# Editing an antibody Fv against a BrnT family toxin

Target, a bacterial BrnT family toxin: MEFEWDDDKAAANLRKHGVAFEDAVRVFFDPLAIREQDRVVDGEERWQIIGTIGGYTLLLVAHTTTDQNNGKELIRIISARKAEKIERRRYEAS

Starting Fv, heavy and light variable domains: VH: EVQLVESGGGLVQPGGSLRLSCAASGYTFRRYIINWVRQAPGKGLEWMGWIVPKNGKTIYADSVKGRFTFSLDTSKSTAYLQMNSLRAEDTAVYYCARQLSSDSIDYWGQGTLVTVSS VL: DIQMTQSPSSLSASVGDRVTITCKASQNILSFLAWYQQKPGKAPKALIYSASSLQSGVPYRFSGSGSGTDFTLTISSLQPEDFATYYCQQYYGFPWTFGQGTKVEIK

Structure prediction before any mutation:
Amino acid sequence: MEFEWDDDKAAANLRKHGVAFEDAVRVFFDPLAIREQDRVVDGEERWQIIGTIGGYTLLLVAHTTTDQNNGKELIRIISARKAEKIERRRYEAS
Amino acid sequence: EVQLVESGGGLVQPGGSLRLSCAASGYTFRRYIINWVRQAPGKGLEWMGWIVPKNGKTIYADSVKGRFTFSLDTSKSTAYLQMNSLRAEDTAVYYCARQLSSDSIDYWGQGTLVTVSS
Amino acid sequence: DIQMTQSPSSLSASVGDRVTITCKASQNILSFLAWYQQKPGKAPKALIYSASSLQSGVPYRFSGSGSGTDFTLTISSLQPEDFATYYCQQYYGFPWTFGQGTKVEIK
Repeated sequence: MEFEWDDDKAAANLRKHGVAFEDAVRVFFDPLAIREQDRVVDGEERWQIIGTIGGYTLLLVAHTTTDQNNGKELIRIISARKAEKIERRRYEAS
Repeated sequence: EVQLVESGGGLVQPGGSLRLSCAASGYTFRRYIINWVRQAPGKGLEWMGWIVPKNGKTIYADSVKGRFTFSLDTSKSTAYLQMNSLRAEDTAVYYCARQLSSDSIDYWGQGTLVTVSS
Repeated sequence: DIQMTQSPSSLSASVGDRVTITCKASQNILSFLAWYQQKPGKAPKALIYSASSLQSGVPYRFSGSGSGTDFTLTISSLQPEDFATYYCQQYYGFPWTFGQGTKVEIK
């Protein structure tokens, strides 16, 4: 897997949600993460992943995904925030 | 208070089988991944794979795939390593080690020695 | 497989010395690197995760740095209990792999 994001969006996300995109990457390495397609926006598939970044901190991360010619998945992080009560219940039930 | 206790090691002949246990206590078992790591005498560490207690998902390193099986008894907070078709190169101290989700390993058991010799 | 190469393989140092151990990954692993300490006849003990974060209860004389491919473990003032073998480990891609170890011995 490889990761990318817009630096201005990362800075805005940190100010708004207190979550750095560098930390949000860790969610993709949670073997218990719930990953699902959310919706299509302007012909682009949007995904959500619910997973942990360490300790007991649970995030919801919105992202896109593209298969690259080198065989690696490219993940673009759009937003990241702490999970809400409903999302935590889904994660813990799975 | 966290404890991981491996047991079941011993002397076994080549081609034999052995089952190791990893008894966990002092934490919520289903929240942590159990890794198996081995260390041949005088050598470095080799990751063998993991098992996820929450859903039973496994990943095996190529060196052990097909010969070794990870399993769980969640009611006993215990992970198992079934080793079949043992070879001399499987002689090692076997560790279980816990990991919280995407974190690294944070706690190791004391290890149990397996010796494969005629 | 991602190869992890440690330098040096061994070193001798005196109590109070600053000790630096390096670990190089064969490809970019971001900050998915951990450091472990192992004393003879004992299980490994976790020191550092995420390249630079200390595990709970680890003395502040231990520090980690680096990202991408080049990583460093530093012991700012070596203590008698720090004589051990140190391993780096990547947890970015399967199979997870360890460096070959660096033995720190008393001079």

The site spanned a target helix bearing Asp23, Val25, Arg26 and Phe29, the following loop from Asp30 to Leu32, and a strand and turn from Thr52 to Tyr56. In the starting design, the light chain faced the helix, heavy CDR-H1 and CDR-H2 lay over Pro31 and Leu32, and CDR-H3 reached between the helix and the strand.

All structures and binding effects described here were computed, not measured. Numbering runs sequentially along each chain. Antibody residues are labelled heavy or light, and unlabelled residues belong to the target. Each trial was made on, and compared with, the best design so far, called the template.

## Trial 1: Heavy S101P

With heavy S101P in place, predicted binding rose. Heavy Ser101, in CDR-H3, had packed against Asp30 and hydrogen-bonded to Thr52. Proline gave up that bond and only brushed Asp30, Pro31, Leu32, Thr52 and Gly54. Neighbouring heavy Ser102 shifted from Phe29 toward Thr52 and Ile53, while heavy Arg30 lost its bond to the Glu92 backbone. Because proline restricts the backbone, it may have held the loop in a suitable shape. The edit joined the template.

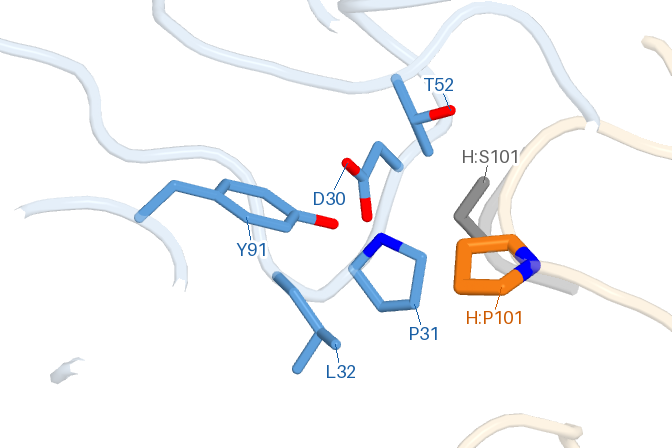
Heavy S101P near Asp30, Pro31, Leu32 and Thr52, with the old side chain gray, the new one orange and target residues blue. Only one of the repeated predictions is pictured each time, with dashes for its possible hydrogen bonds; the description keeps to bonds found in a majority of the models.

## Trial 2: Light Y91K

Under the light Y91K variant, interaction with the target was predicted to be strongly disfavoured. Light Tyr91, in CDR-L3, had only grazed Arg26, yet with lysine the complex could not be modelled reliably. A positive charge near Arg26 may have been repelled, or the ring may have supported the surrounding loops. Tyrosine was kept.

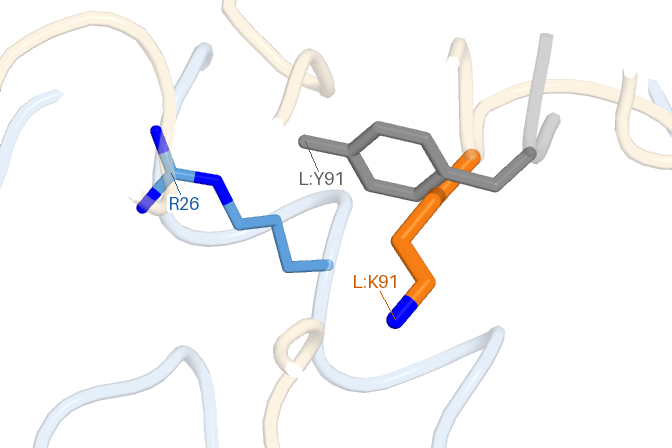
Light Y91K beside Arg26.

## Trial 3: Heavy L100H

In this model, heavy L100H appeared to leave the binder much worse at binding the target. Heavy Leu100, in CDR-H3, had rested on Gly55, where the lack of a side chain lets a partner approach the backbone closely. Histidine yielded no dependable binding arrangement, so its contacts could not be assessed. The template was unchanged.

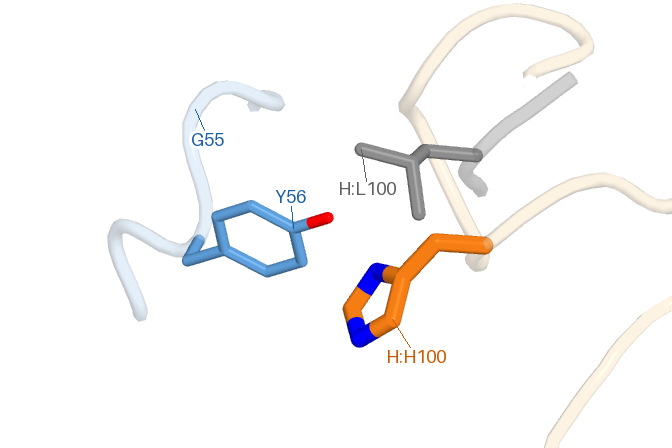
Heavy L100H near Gly55 and Tyr56.

## Trial 4: Heavy L100H/light W96F

With heavy L100H/light W96F in place, predicted binding fell. Heavy His100 now lay against Thr52, Gly54 and Gly55 and hydrogen-bonded to the Gly55 backbone. Heavy Asp103 lost its own bond to that backbone and formed a salt bridge with Arg26, while heavy Arg31 left Tyr56.

The loss was smaller than with histidine alone, although neither residue at light 96, in CDR-L3, touched the target consistently. Both trials suggested that nonpolar leucine suited this turn better than a polar ring. Neither edit was retained.

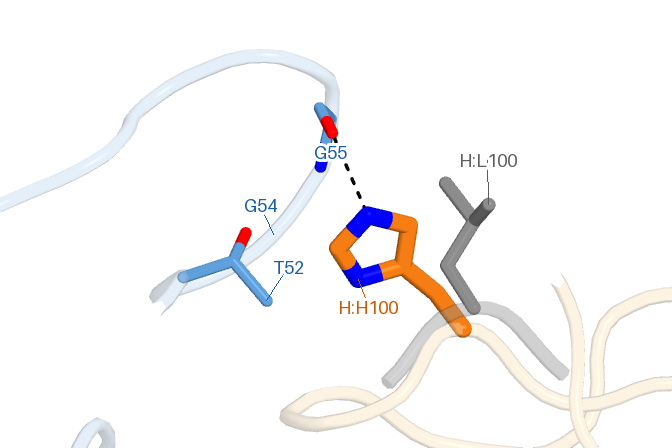
Heavy L100H with Thr52, Gly54 and Gly55.

## Trial 5: Heavy I33T

Under the heavy I33T variant, modelled interaction with the target was strongly disfavoured. Heavy Ile33, in CDR-H1, had packed against Pro31 alongside heavy Trp50. With threonine, no reliable complex emerged. Threonine is also branched, but it is smaller and carries a hydroxyl, which probably made it a poor cover for the nonpolar proline ring. Isoleucine stayed.

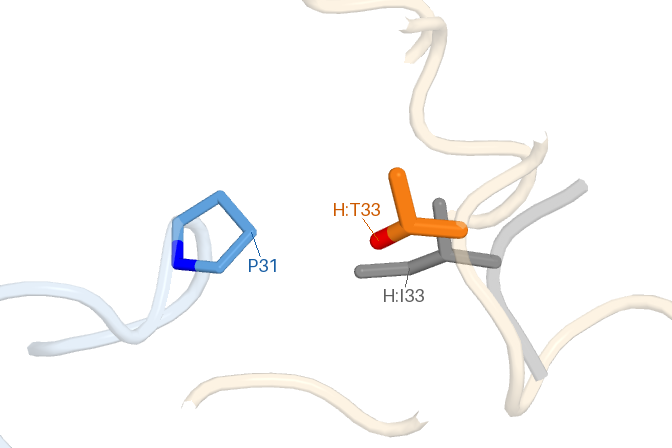
Heavy I33T beside Pro31.

## Trial 6: Light S31K

In this model, light S31K appeared to leave the binder better at binding the target. Light Ser31, in CDR-L1, had made only a glancing contact with Arg26. The longer, positively charged lysine reached Asp23 and formed a salt bridge. This pairing apparently outweighed the loss of packing by heavy Val52 on Leu32 and light Phe32 on Phe29, and of the bond from light Tyr92 to the Met1 backbone. The edit was carried forward.

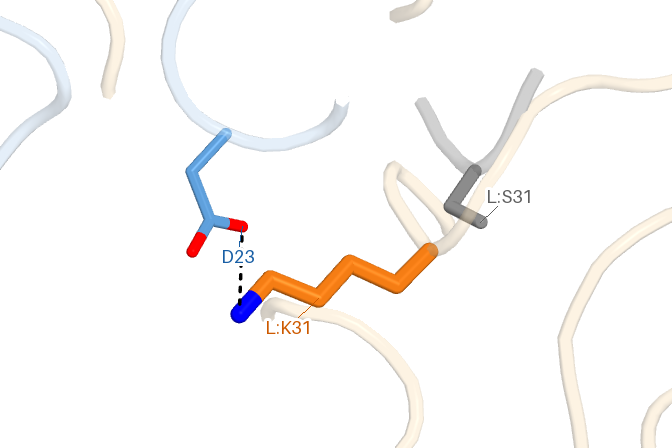
Light S31K with Asp23.

## Trial 7: Light P95T

With light P95T in place, computed binding rose. Neither proline nor threonine at this CDR-L3 position made a lasting target contact, but the backbone of light Tyr92 gained a hydrogen bond to Arg26. Removing the proline may have let the loop adjust toward that arginine. Threonine entered the template.

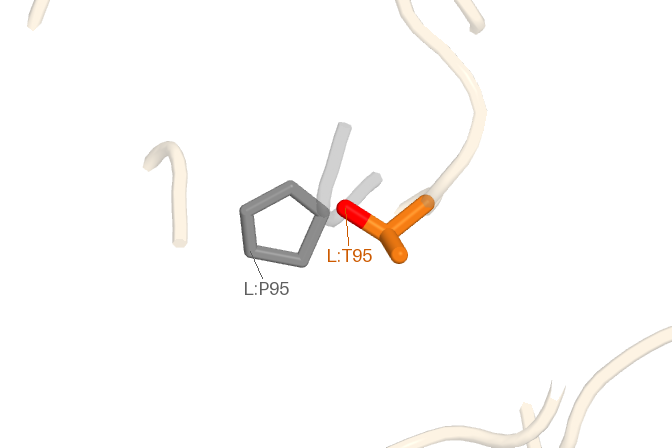
Light P95T, with no target residue close enough to be drawn.

## Trial 8: Heavy P53A/S102G

Under the heavy P53A/S102G variant, interaction with the target was predicted to be favoured. Heavy 53, in CDR-H2, had no stable target contact before or after. In CDR-H3, heavy Ser102 had packed against Arg26, Thr52 and Ile53 and bonded to the Thr52 backbone. Glycine shed these contacts but kept the hydrogen bond from its own backbone to Arg26. Heavy Arg31 also settled against Tyr56.

Glycine may have eased a tight fit, or alanine may have relaxed CDR-H2, but the trial could not separate their effects. Both edits were carried forward.

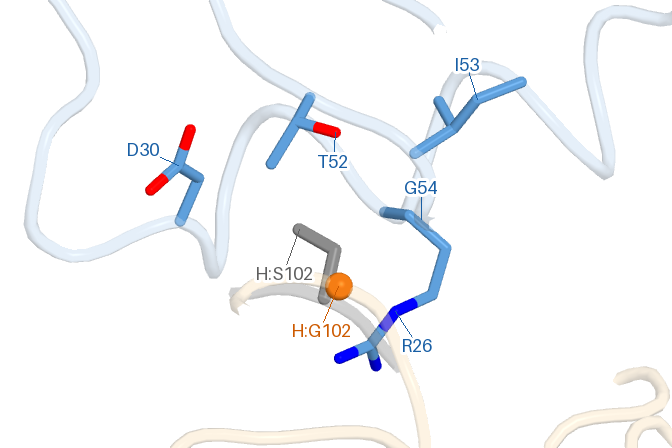
Heavy S102G among Arg26, Asp30, Thr52, Ile53 and Gly54.

## Trial 9: Heavy G102I

In this model, heavy G102I appeared to make the binder far worse at binding the target. Isoleucine preserved glycine's backbone bond to Arg26 and added packing against Arg26, Phe29, Asp30, Thr52, Ile53 and Gly54. More contact need not mean a better fit: a branched side chain probably crowded the space between helix and strand. Glycine was kept.

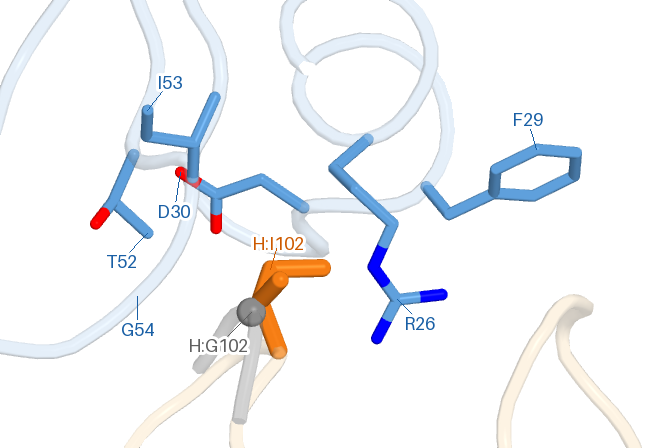
Heavy G102I among Arg26, Phe29, Asp30 and Thr52 to Gly54.

## Trial 10: Heavy G102R

With heavy G102R in place, predicted binding fell sharply. Arginine pressed against Arg26, Phe29, Asp30, Thr52 and Ile53, without forming a salt bridge to Asp30. The backbone bond to Arg26 disappeared, and heavy Leu100 lifted off Gly55. Bulk again seemed the likely difficulty, perhaps compounded by like charges. The template stood.

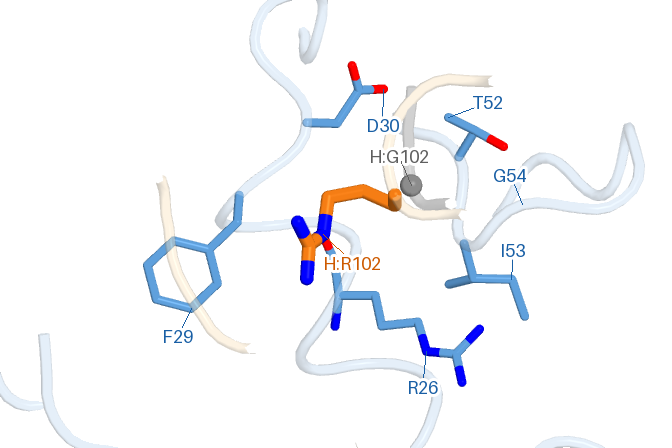
Heavy G102R near Arg26, Phe29, Asp30, Thr52 and Ile53.

## Trial 11: Heavy G102P

Under the heavy G102P variant, computed interaction with the target was heavily disfavoured. Proline touched Arg26, Phe29, Thr52 and Ile53 but lost the backbone bond to Arg26. Heavy Asp103 swung from Gly54 and Gly55 into a salt bridge with Arg26. Light Phe32 gained packing on Val25 and Phe29, but light Lys31 parted from Asp23. Proline both adds bulk and constrains the backbone, and either could have unsettled the loop. The edit was discarded.

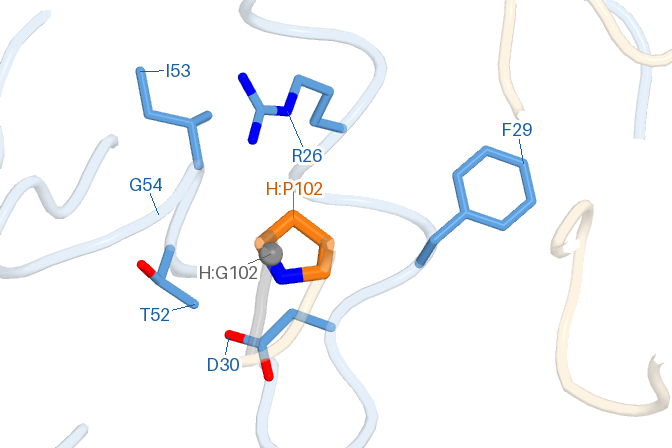
Heavy G102P near Arg26, Phe29, Thr52 and Ile53.

## Trial 12: Heavy G102K

In this model, heavy G102K appeared to leave the binder far weaker against the target. Lysine lay against Phe29, Asp30 and Ile53. Arg26 lost its bonds to the backbones of heavy 102 and light Tyr91, heavy Leu100 left Gly55, and heavy Arg31 left Tyr56. New contacts with Pro31, Leu32 and the target's Tyr91 backbone did not compensate. Such chemically different replacements faring alike pointed to lack of room as the shared cause. Glycine remained.

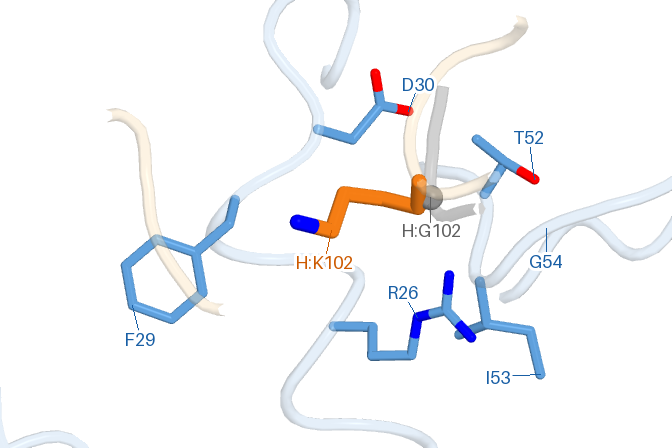
Heavy G102K near Arg26, Phe29, Asp30 and Ile53.

## Trial 13: Heavy R31K

With heavy R31K in place, modelled binding fell. Heavy Arg31, in CDR-H1, had packed against Tyr56. Lysine kept the charge but found no steady partner, and heavy Leu100 lost its contact with Gly55. Positive charge alone was evidently insufficient here, and arginine was retained.

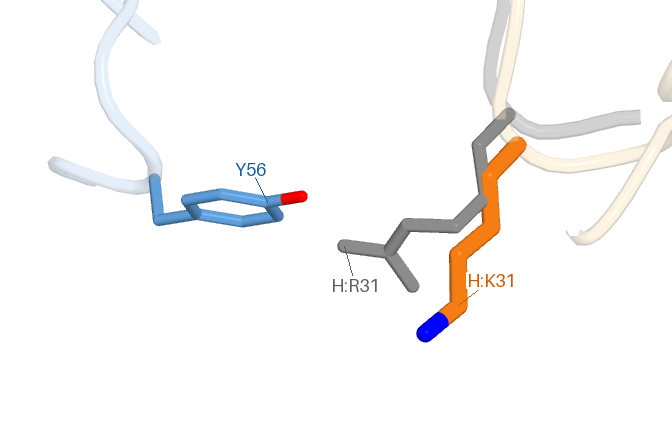
Heavy R31K beside Tyr56.

## Trial 14: Heavy R31L

Under the heavy R31L variant, interaction with the target was predicted to be essentially unaffected. Leucine only skimmed Tyr56, but the other contacts held. Neither the charge nor close packing on Tyr56 therefore seemed essential, and lysine's penalty may have come from disturbing heavy Leu100. With no clear gain, the template kept arginine.

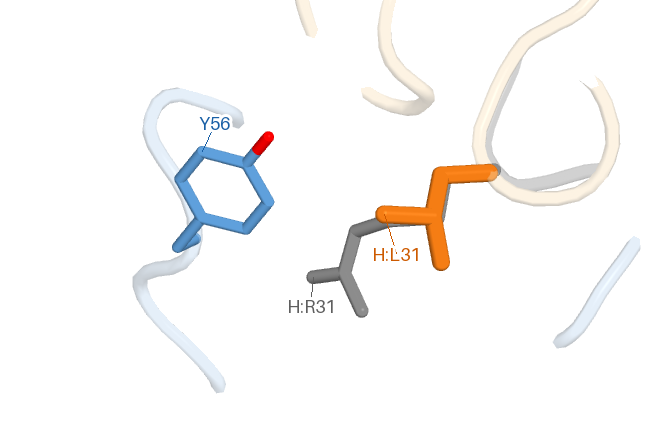
Heavy R31L beside Tyr56.

## Trial 15: Light Y92K

In this model, light Y92K appeared to leave the binder worse at binding the target. Light Tyr92, in CDR-L3, had bonded to Arg26 through its backbone and packed against Phe29. Lysine preserved the bond but lost the packing, suggesting that the aromatic ring made its own contribution. Tyrosine stayed.

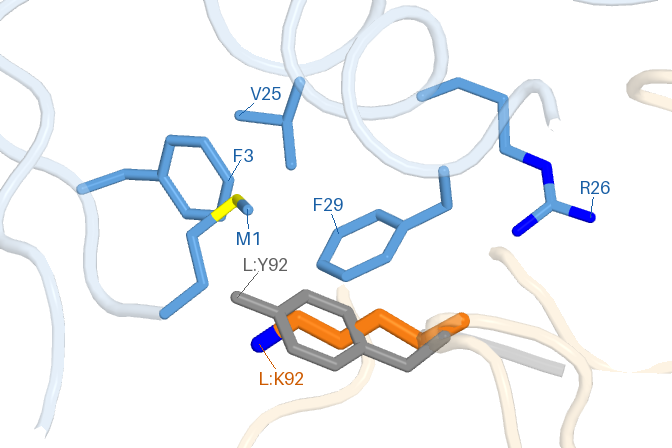
Light Y92K near Val25, Arg26 and Phe29.

## Trial 16: Light Y91R/F94L

With light Y91R/F94L in place, predicted binding fell steeply. In this template, light Tyr91 both packed against Arg26 and bonded to it through its backbone, whereas arginine made no consistent contact. Light Leu94 only grazed Phe29, where light Phe94 had packed. The backbone bonds from heavy Gly102 and light Tyr92 to Arg26 also vanished, although light Phe32 gained contact with Val25.

The result echoed light Y91K, but could not be assigned to either CDR-L3 edit alone. Both were dropped.

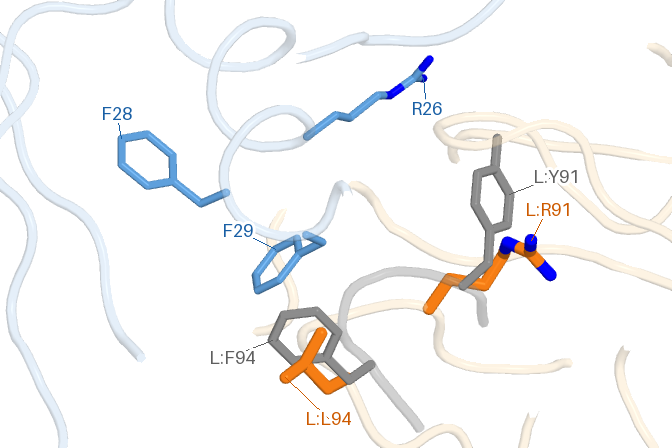
Light Y91R/F94L near Arg26, Phe28 and Phe29.

## Trial 17: Light F32L

Under the light F32L variant, modelled interaction with the target was disfavoured. Light Phe32, in CDR-L1, had packed against Arg26. Leucine touched both Arg26 and Phe29, but light Lys31 lost its salt bridge, light Tyr91 its bond to Arg26, and heavy Arg31 its contact with Tyr56. The flat ring may have been better at positioning Arg26 and the neighbouring loops. Phenylalanine was kept.

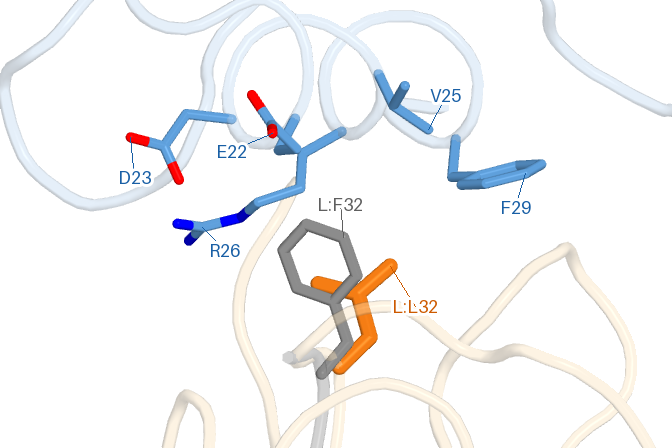
Light F32L near Asp23, Val25, Arg26 and Phe29.

## The resulting design

The best design was the template established in trial 8, carrying heavy P53A/S101P/S102G and light S31K/P95T. Its predicted binding was far better than that of the starting Fv, and its interface was modelled with confidence.

Final sequence: VH: EVQLVESGGGLVQPGGSLRLSCAASGYTFRRYIINWVRQAPGKGLEWMGWIVAKNGKTIYADSVKGRFTFSLDTSKSTAYLQMNSLRAEDTAVYYCARQLPGDSIDYWGQGTLVTVSS VL: DIQMTQSPSSLSASVGDRVTITCKASQNILKFLAWYQQKPGKAPKALIYSASSLQSGVPYRFSGSGSGTDFTLTISSLQPEDFATYYCQQYYGFTWTFGQGTKVEIK

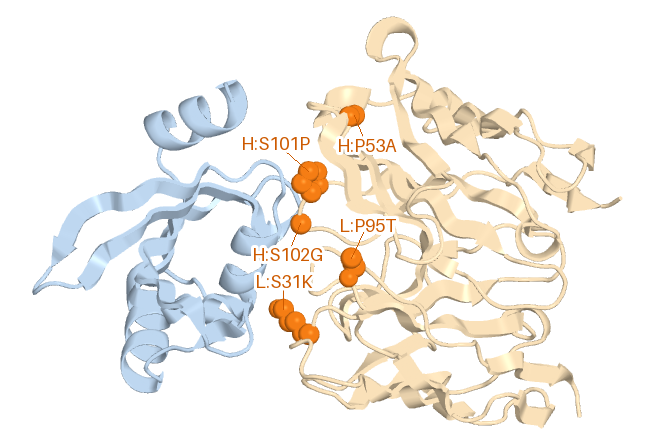
The whole final complex, with the target pale blue, the binder pale orange and side chains that differ from the start as orange spheres.

## What this target wants from a binder

The predictions favoured an interface centred on Arg26, held by backbone hydrogen bonds from heavy Gly102, light Tyr91 and light Tyr92. Aromatic side chains suited the helix, with light Phe32 and light Tyr91 against Arg26, and light Tyr92 and light Phe94 against Phe29. Lysine at light 31 supplied a charged partner for Asp23.

On the heavy side, they favoured nonpolar cover for Pro31, given by heavy Ile33, Trp50 and Val52. At the turn, heavy Leu100 rested on Gly55 and heavy Asp103 bonded to its backbone. Proline at heavy 101 and threonine at light 95 appeared to help through loop shape, while heavy 31 accepted arginine or leucine.

The models argued against side chains larger than serine at heavy 102, positive residues at light 91 or 92, and leucine at light 32. They also disfavoured lysine at heavy 31 and polar replacements at heavy 33 or 100. Added contacts were a poor guide to predicted binding when they crowded CDR-H3 or disturbed the bonds around Arg26.